# Fitting a helical minibinder to a SnoaL-like protein

How can a small helical protein cover an oily patch while satisfying the polar groups around it? That was the problem posed by a SnoaL-like domain-containing protein from Endozoicomonas, whose site set aromatic side chains beside a strand with available backbone groups and several charged residues.

Target sequence: MPLTNLDAFFLKYADYHKRADALGLMTQFTERAVFWEACGSDLQGKEEIHGWYRFMFSRWEIDNMEYDLAAEMVREDLVCCACYWNVRCSEKGSEQGMRNVIVRSSYALRTVDEGLKIWHLHSGV

Starting binder, 64 residues: MNYTAEELKYILYKMMVDKAQGLGKFTDKEIKETLKMIEKQAKKNYPDDALLKRMIKNFRRMIQ

Backbone model:
């Protein structure tokens, strides 16, 4: 079955999380992207988002991320979509081990010359 | 005692989660005193840390 551009985007996105590749993730955001992350931080622009991913990867390890697409609308260079992410993760140094968390994420993606990039991301648990 | 920037972020993150989820692990007094310490060290030792500044700003907005 052929992958859609959106499937390919989210597979790469998930892979960067699993590999703790914060710089890789920055290639998937627009320069002035806004990310409202699940614990309430309002991250504005790549510098803040990069810092967040470096902080997150210093404290947590992501073993797996799989998504179910809940909604999608495409108009010209804009893709709006919502995903349920099943995230398997653990806190580094914790005795609690791996746990699964469902994260609900809403994306506004822009199509640019390099492909799809996140313009706005809102995540919640 | 001086904390690293990463330690300040972690302390702040734990308080944010506590407040957002209503866990009650920190009293209002502990939150105010700890935030004051974080702000003081962030301004003195880490003035160029964009994430730390953003997290402090967001947490102030989150509390009364």
């Amino acid at each position: 079955m052929p992958l859609t551009n959106l499937d390919a985007f989210f597979l790469k996105y998930a892979d960067y999380h699993k590999r703790a590749d914060a710089l890789g993730l920055m290639t998937q955001f627009t320069e002035r992207a806004v990310f409202w992350e699940a614990c309430g931080s309002d991250l504005q622009g790549k510098e803040e988002i990069h810092g967040w991913y470096r902080f997150m990867f210093s404290r947590w390890e992501i073993d797996n991320m799989e998504y179910d697409l809940a909604a999608e609308m495409v108009r010209e260079d804009l893709v709006c979509c919502a995903c349920y992410w099943n995230v398997r993760c653990s806190e580094k140094g914790s005795e609690q081990g791996m746990r699964n968390v469902i994260v609900r994420s809403s994306y506004a993606l822009r199509t640019v010359d390099e492909g799809l990039k996140i313009w706005h991301l809102h995540s919640g648990v | 005692m001086n904390y690293t920037a990463e330690e300040l972020k972690y302390i702040l993150y734990k308080m944010m989660v506590d407040k957002a989820q209503g866990l009650g692990k920190f009293t209002d007094k502990e939150i105010k005193e700890t935030l004051k310490m974080i702000e003081k060290q962030a301004k003195k030792n880490y003035p160029d840390d964009a994430l730390l500044k953003r997290m402090i700003k967001n947490f102030r907005r989150m509390i009364q």

The binder's first helix lay against target C39, S41, W52, F55 and R59, while its third helix met the strand around D42 and the helix around E48. All structures and outcomes here were computed, and none came from an experiment. In each round, a script applied changes to the best design so far, called the reference.

## 1. Y10T + N58H

This pair underperformed the reference in predicted binding. Binder Y10, in helix 1, had rested on target F55 and R59 and hydrogen-bonded to E91. Binder N58, in helix 3, had bonded to the backbone of target D42. The variant could not be placed reliably, and neither change could be blamed separately.

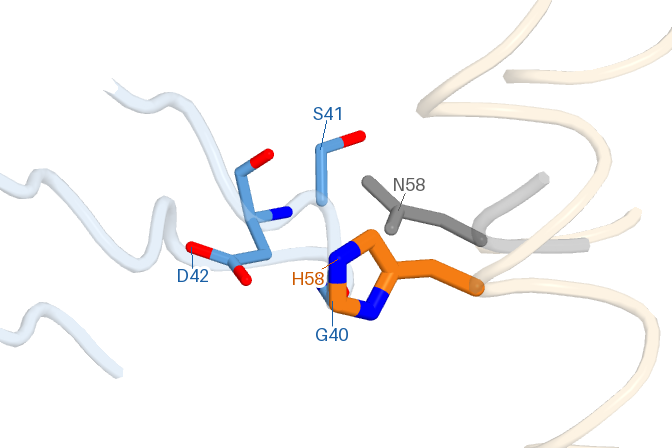
Binder N58H is shown near target G40, S41 and D42, with the old side chain gray, the new one orange and target residues blue. Here and below, any dashes link polar atoms that lie close in one sampled model; the text follows the consensus of the predictions, so the two can differ.

## 2. E6Q

The E6Q variant's modelled affinity appeared lower than the reference's. Binder E6, in helix 1, had only grazed target F55, S58 and R59, yet the variant had no dependable pose. Glutamine keeps glutamate's size without its charge, so an attraction to target R59 may have been lost.

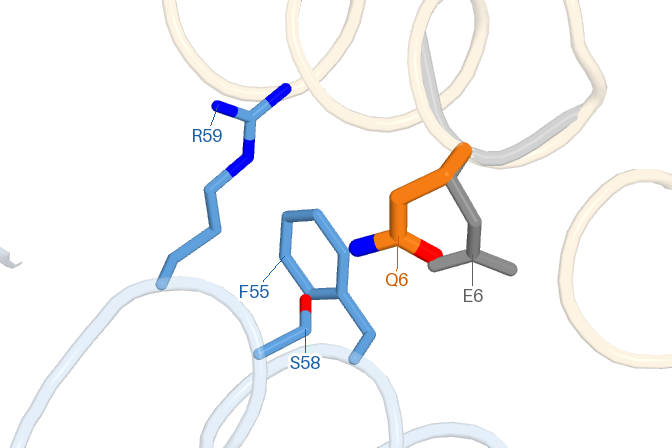
Binder E6Q is overlaid on the earlier pose beside target F55, S58 and R59.

## 3. E6Q + L51I

I read this pair as a predicted loss for binding. Binder L51, in helix 3, had sat against target G51 and W52. The variant's placement was uncertain, and because E6Q had already hurt alone, isoleucine's effect remained unknown.

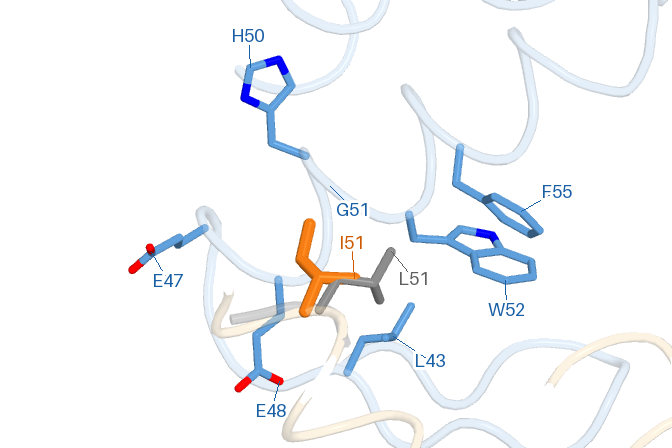
Binder L51I is overlaid on the earlier pose near target L43, G51, W52 and F55.

## 4. N58S

N58S far outperformed the reference in predicted binding and replaced it. Serine kept the contact with target S41 and the hydrogen bond to the D42 backbone, and added another to D42. Binder M16 and M62 also settled against target G40. The shorter side chain plausibly let the helices fit more closely against the strand.

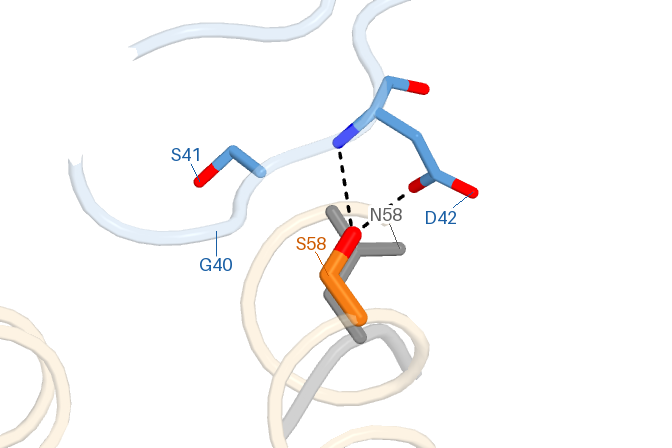
Binder N58S is shown with target G40, S41 and D42.

## 5. A50V

The computed affinity of A50V seemed about the same as the reference's. In helix 3, alanine had touched target E47, and valine reached E48 too. Binder Q21 also met target V125, and binder L51 met target F55. The extra contacts brought no evident benefit, so alanine stayed.

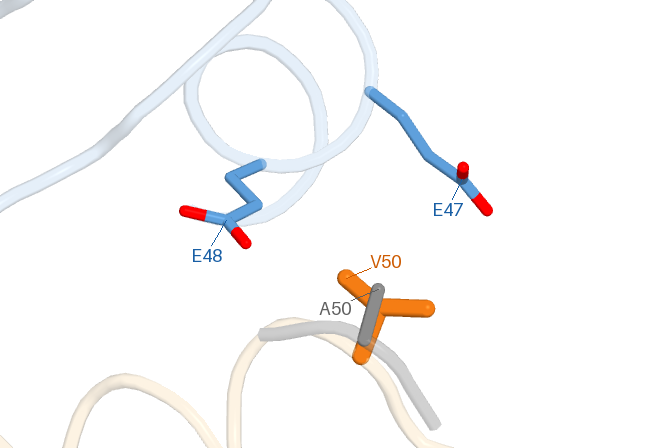
Binder A50V is shown with target E47 and E48.

## 6. A20K

To my eye, A20K was a predicted gain, and it was carried forward. Alanine in helix 1 had rested on target C39, whereas lysine only brushed A38. These contacts did not explain the gain, although a positive charge might have suited the generally acidic site.

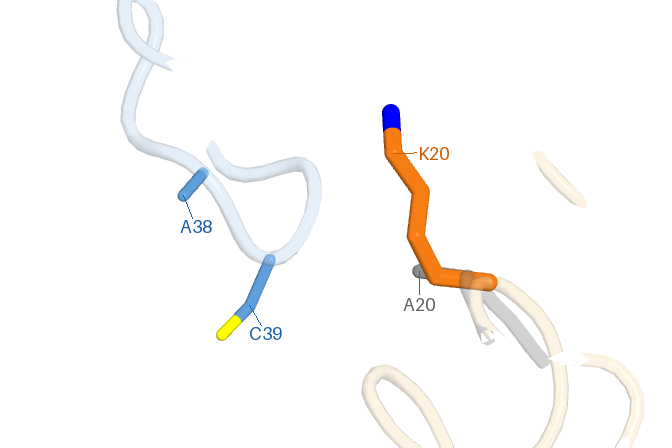
Binder A20K is shown with target A38 and C39.

## 7. E6Q

Against the updated reference, E6Q fell far short in predicted binding. Glutamine still skimmed target F55 and S58, but the faint contact with R59 disappeared. That fitted an electrostatic role for binder E6, since charges can attract without tight packing.

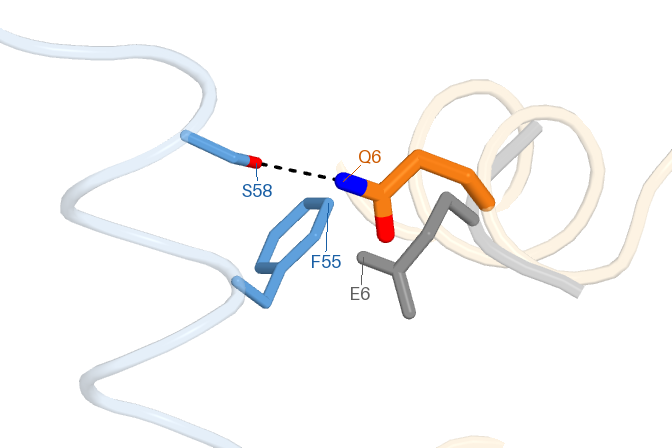
Binder E6Q is shown with target F55 and S58.

## 8. R54Q

Modelled affinity looked essentially unchanged with R54Q. Binder R54, in helix 3, had lain along target D42, L43 and Q44 and formed a salt bridge with E48. Glutamine instead hydrogen-bonded to E48 and the D42 backbone, while binder M16 gained contact with target C39. These interactions perhaps compensated for the lost salt bridge. The reference kept arginine.

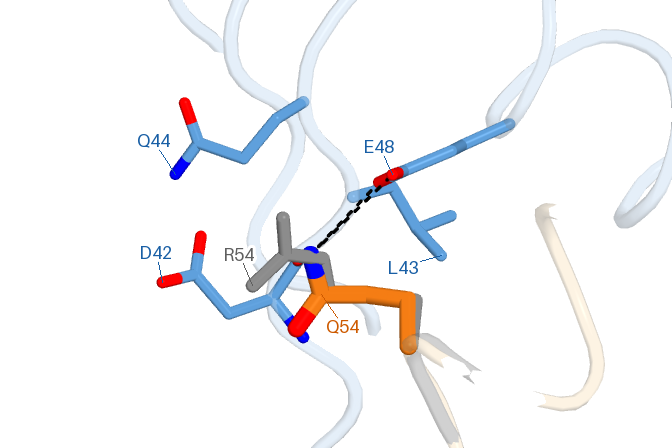
Binder R54Q is shown with target D42, L43, Q44 and E48.

## 9. M16I + L51F

I took this pair as a loss for predicted binding. Binder F51 added target L43 and F55 to leucine's contacts, while position 16, in helix 1, traded target G40 and S41 for C39. Binder K20 gained contacts with target A38 and C39, but binder Y10 lost target F55 and its bond to E91, and binder V17 lost target C39. Helix 1 may have shifted unfavorably, though either change could have been responsible.

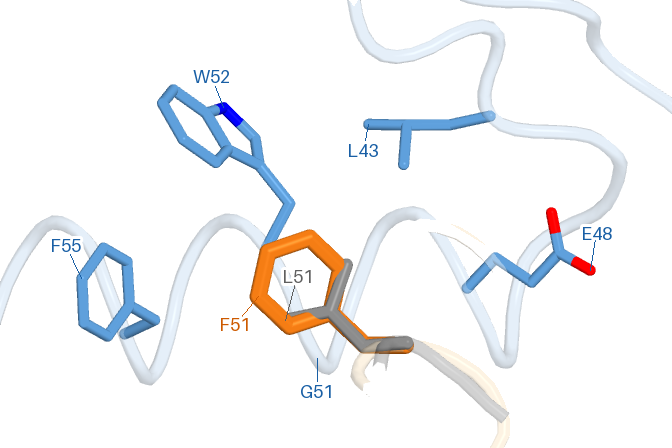
Binder L51F is shown with target L43, G51, W52 and F55.

## 10. Y13F + M16I

This combination trailed the reference by a wide margin in computed binding. Binder F13, in helix 1, kept tyrosine's contacts with target C39 and F55 and added W60. Binder I16 only grazed target C39, G40 and S41. Both pairs containing M16I had lost ground, suggesting that branched isoleucine fitted less well than flexible methionine, but the missing tyrosine hydroxyl could also have mattered.

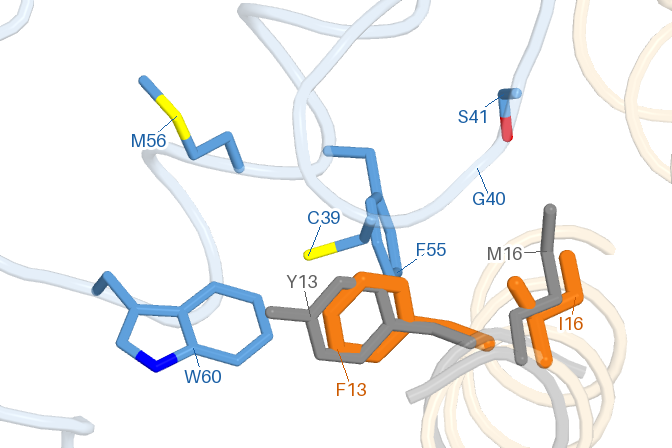
Binder Y13F + M16I is shown with target C39, G40, S41, F55 and W60.

## 11. R54H

Predicted affinity appeared far lower with R54H. Arginine's contacts, including the salt bridge to target E48, gave way to an uncertain pose. Because neutral glutamine had been tolerated, charge loss alone was an unlikely cause. Histidine's rigid ring probably could not reach the same partners.

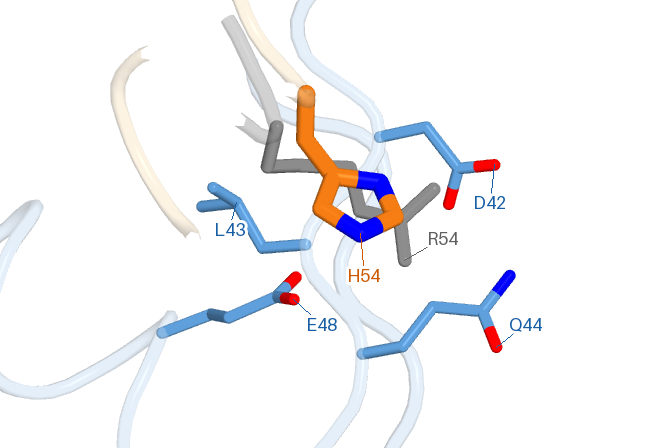
Binder R54H is shown with target D42, L43, Q44 and E48.

## 12. Y13I

As I saw it, Y13I was a large predicted loss. Isoleucine still touched target C39 and F55 and added W52, while binder K20 hydrogen-bonded to the backbone of target A38. The contacts left the drop unexplained, although a broad aromatic ring may have filled this space better.

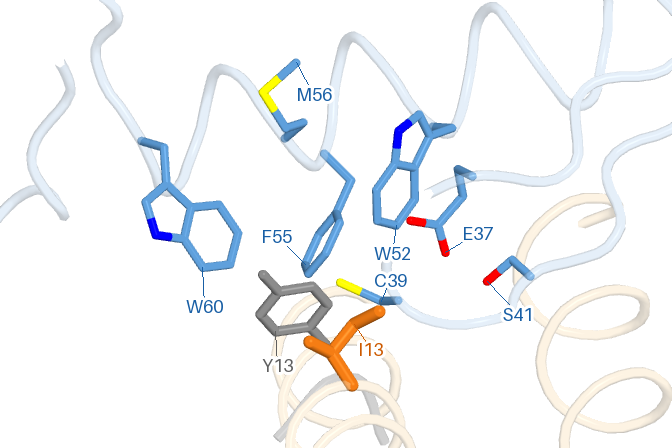
Binder Y13I is shown with target C39, W52, F55 and W60.

## 13. T4N + L51F

This pair surpassed the reference in predicted binding, and both changes were kept. Binder position 4, in a loop, made no lasting target contact before or after. Binder F51 retained target G51 and W52 and extended to L43 and F55. Glycine's lack of a side chain plausibly left room for the ring. L51F was thus the likelier contributor, but it was never tested alone and had lost ground when paired with M16I.

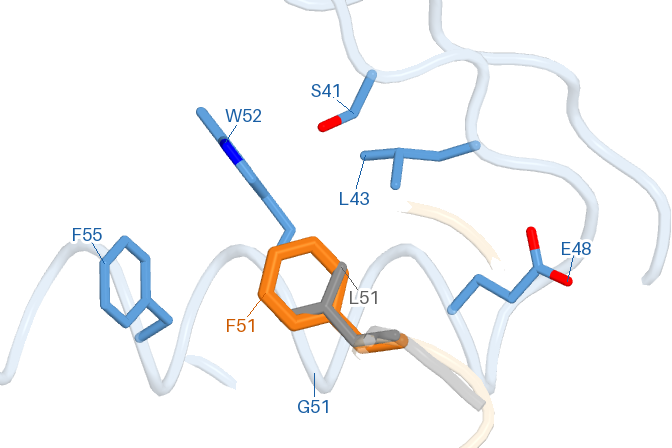
Binder L51F is shown among target S41, L43, E48, G51, W52 and F55.

## 14. E6Q

With E6Q, computed affinity seemed far below that of the new reference. Binder E6 had only brushed target F55 and S58, yet the variant had no reliable placement. This reference showed no contact between E6 and target R59, so any benefit of the charge presumably acted at a distance or within the binder.

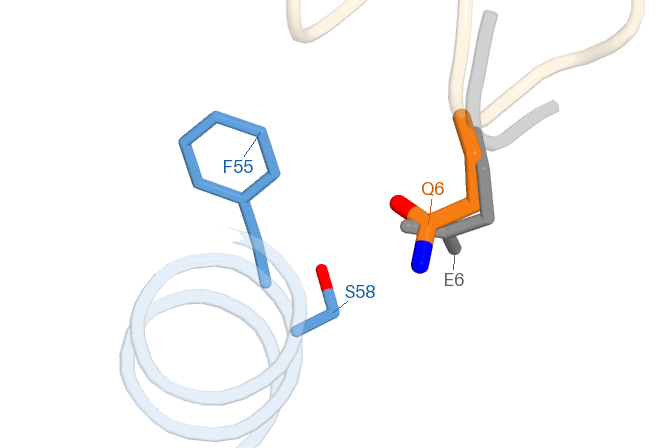
Binder E6Q is shown beside target F55 and S58.

## 15. E6Q + V17L

I counted this pair as a heavy loss for modelled binding. Binder Q6 gained a hydrogen bond to target S58, but L17, in helix 1, lost valine's contact with target C39. Binder M16 picked up C39, and binder R54 lost target Q44. E6Q alone had been enough for a large drop, so V17L could not be judged.

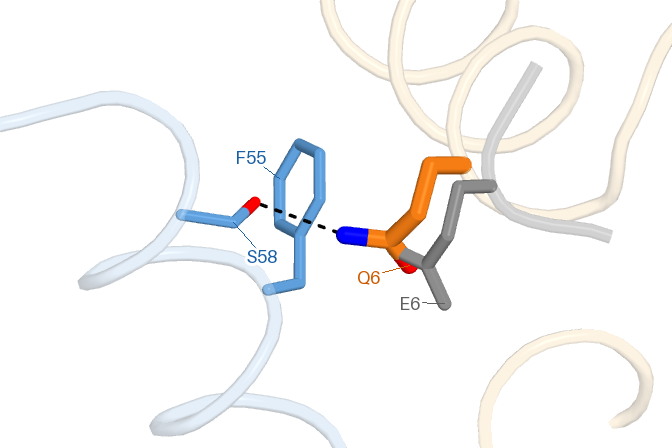
Binder E6Q is shown near target F55 and S58.

## 16. E6Q + Y13F

These changes greatly underperformed the reference in predicted binding. Binder Y13 had nestled against target C39, F55 and W60, whereas the variant could not be positioned with confidence. With E6Q present, the value of the tyrosine hydroxyl remained unresolved.

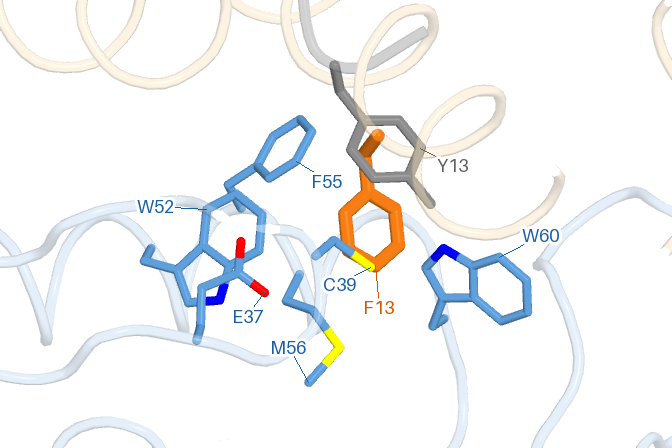
Binder Y13F is shown with target C39, W52, F55 and W60.

## What the predictions favored

The best design came from round 13 and carried T4N + A20K + L51F + N58S. Its predicted binding was far better than the starting binder's, and its interface was modelled with confidence.

Final binder: MNYNAEELKYILYKMMVDKKQGLGKFTDKEIKETLKMIEKQAKKNYPDDAFLKRMIKSFRRMIQ

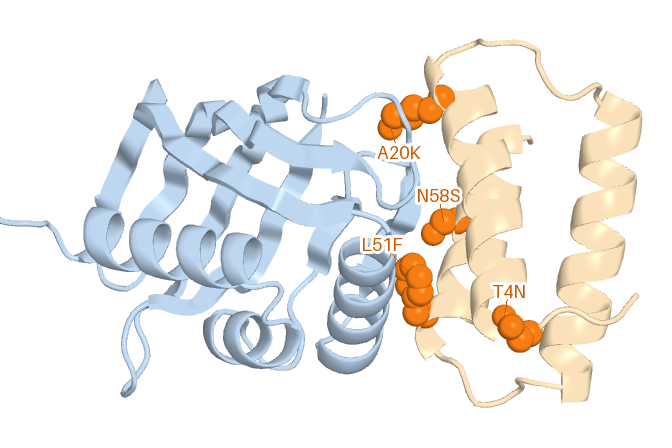
The final complex is shown with the target pale blue, the binder pale orange and the side chains changed from the start as orange spheres.

The predictions favored an aromatic cluster around target F55. Binder Y10 touched it while hydrogen-bonding to target R59 and E91, binder Y13 spanned it and target C39 and W60, and binder F51 extended the cover to target L43, G51 and W52. Nearby, binder V17 met target C39, and binder M16 and M62 lay against target G40.

Along the polar edge, they favored a small hydrogen-bonding serine at binder position 58 and a flexible donor, arginine or glutamine, at 54 facing target E48. Binder R61 added a salt bridge to target D42. They also preferred glutamate at binder position 6 and lysine at 20, despite little direct contact.

The clearest changes to avoid were E6Q, Y13I and R54H, each predicted to weaken binding on its own. Y10T, Y13F, M16I, V17L, L51I and N58H lost ground only in pairs, so the case against each was less certain.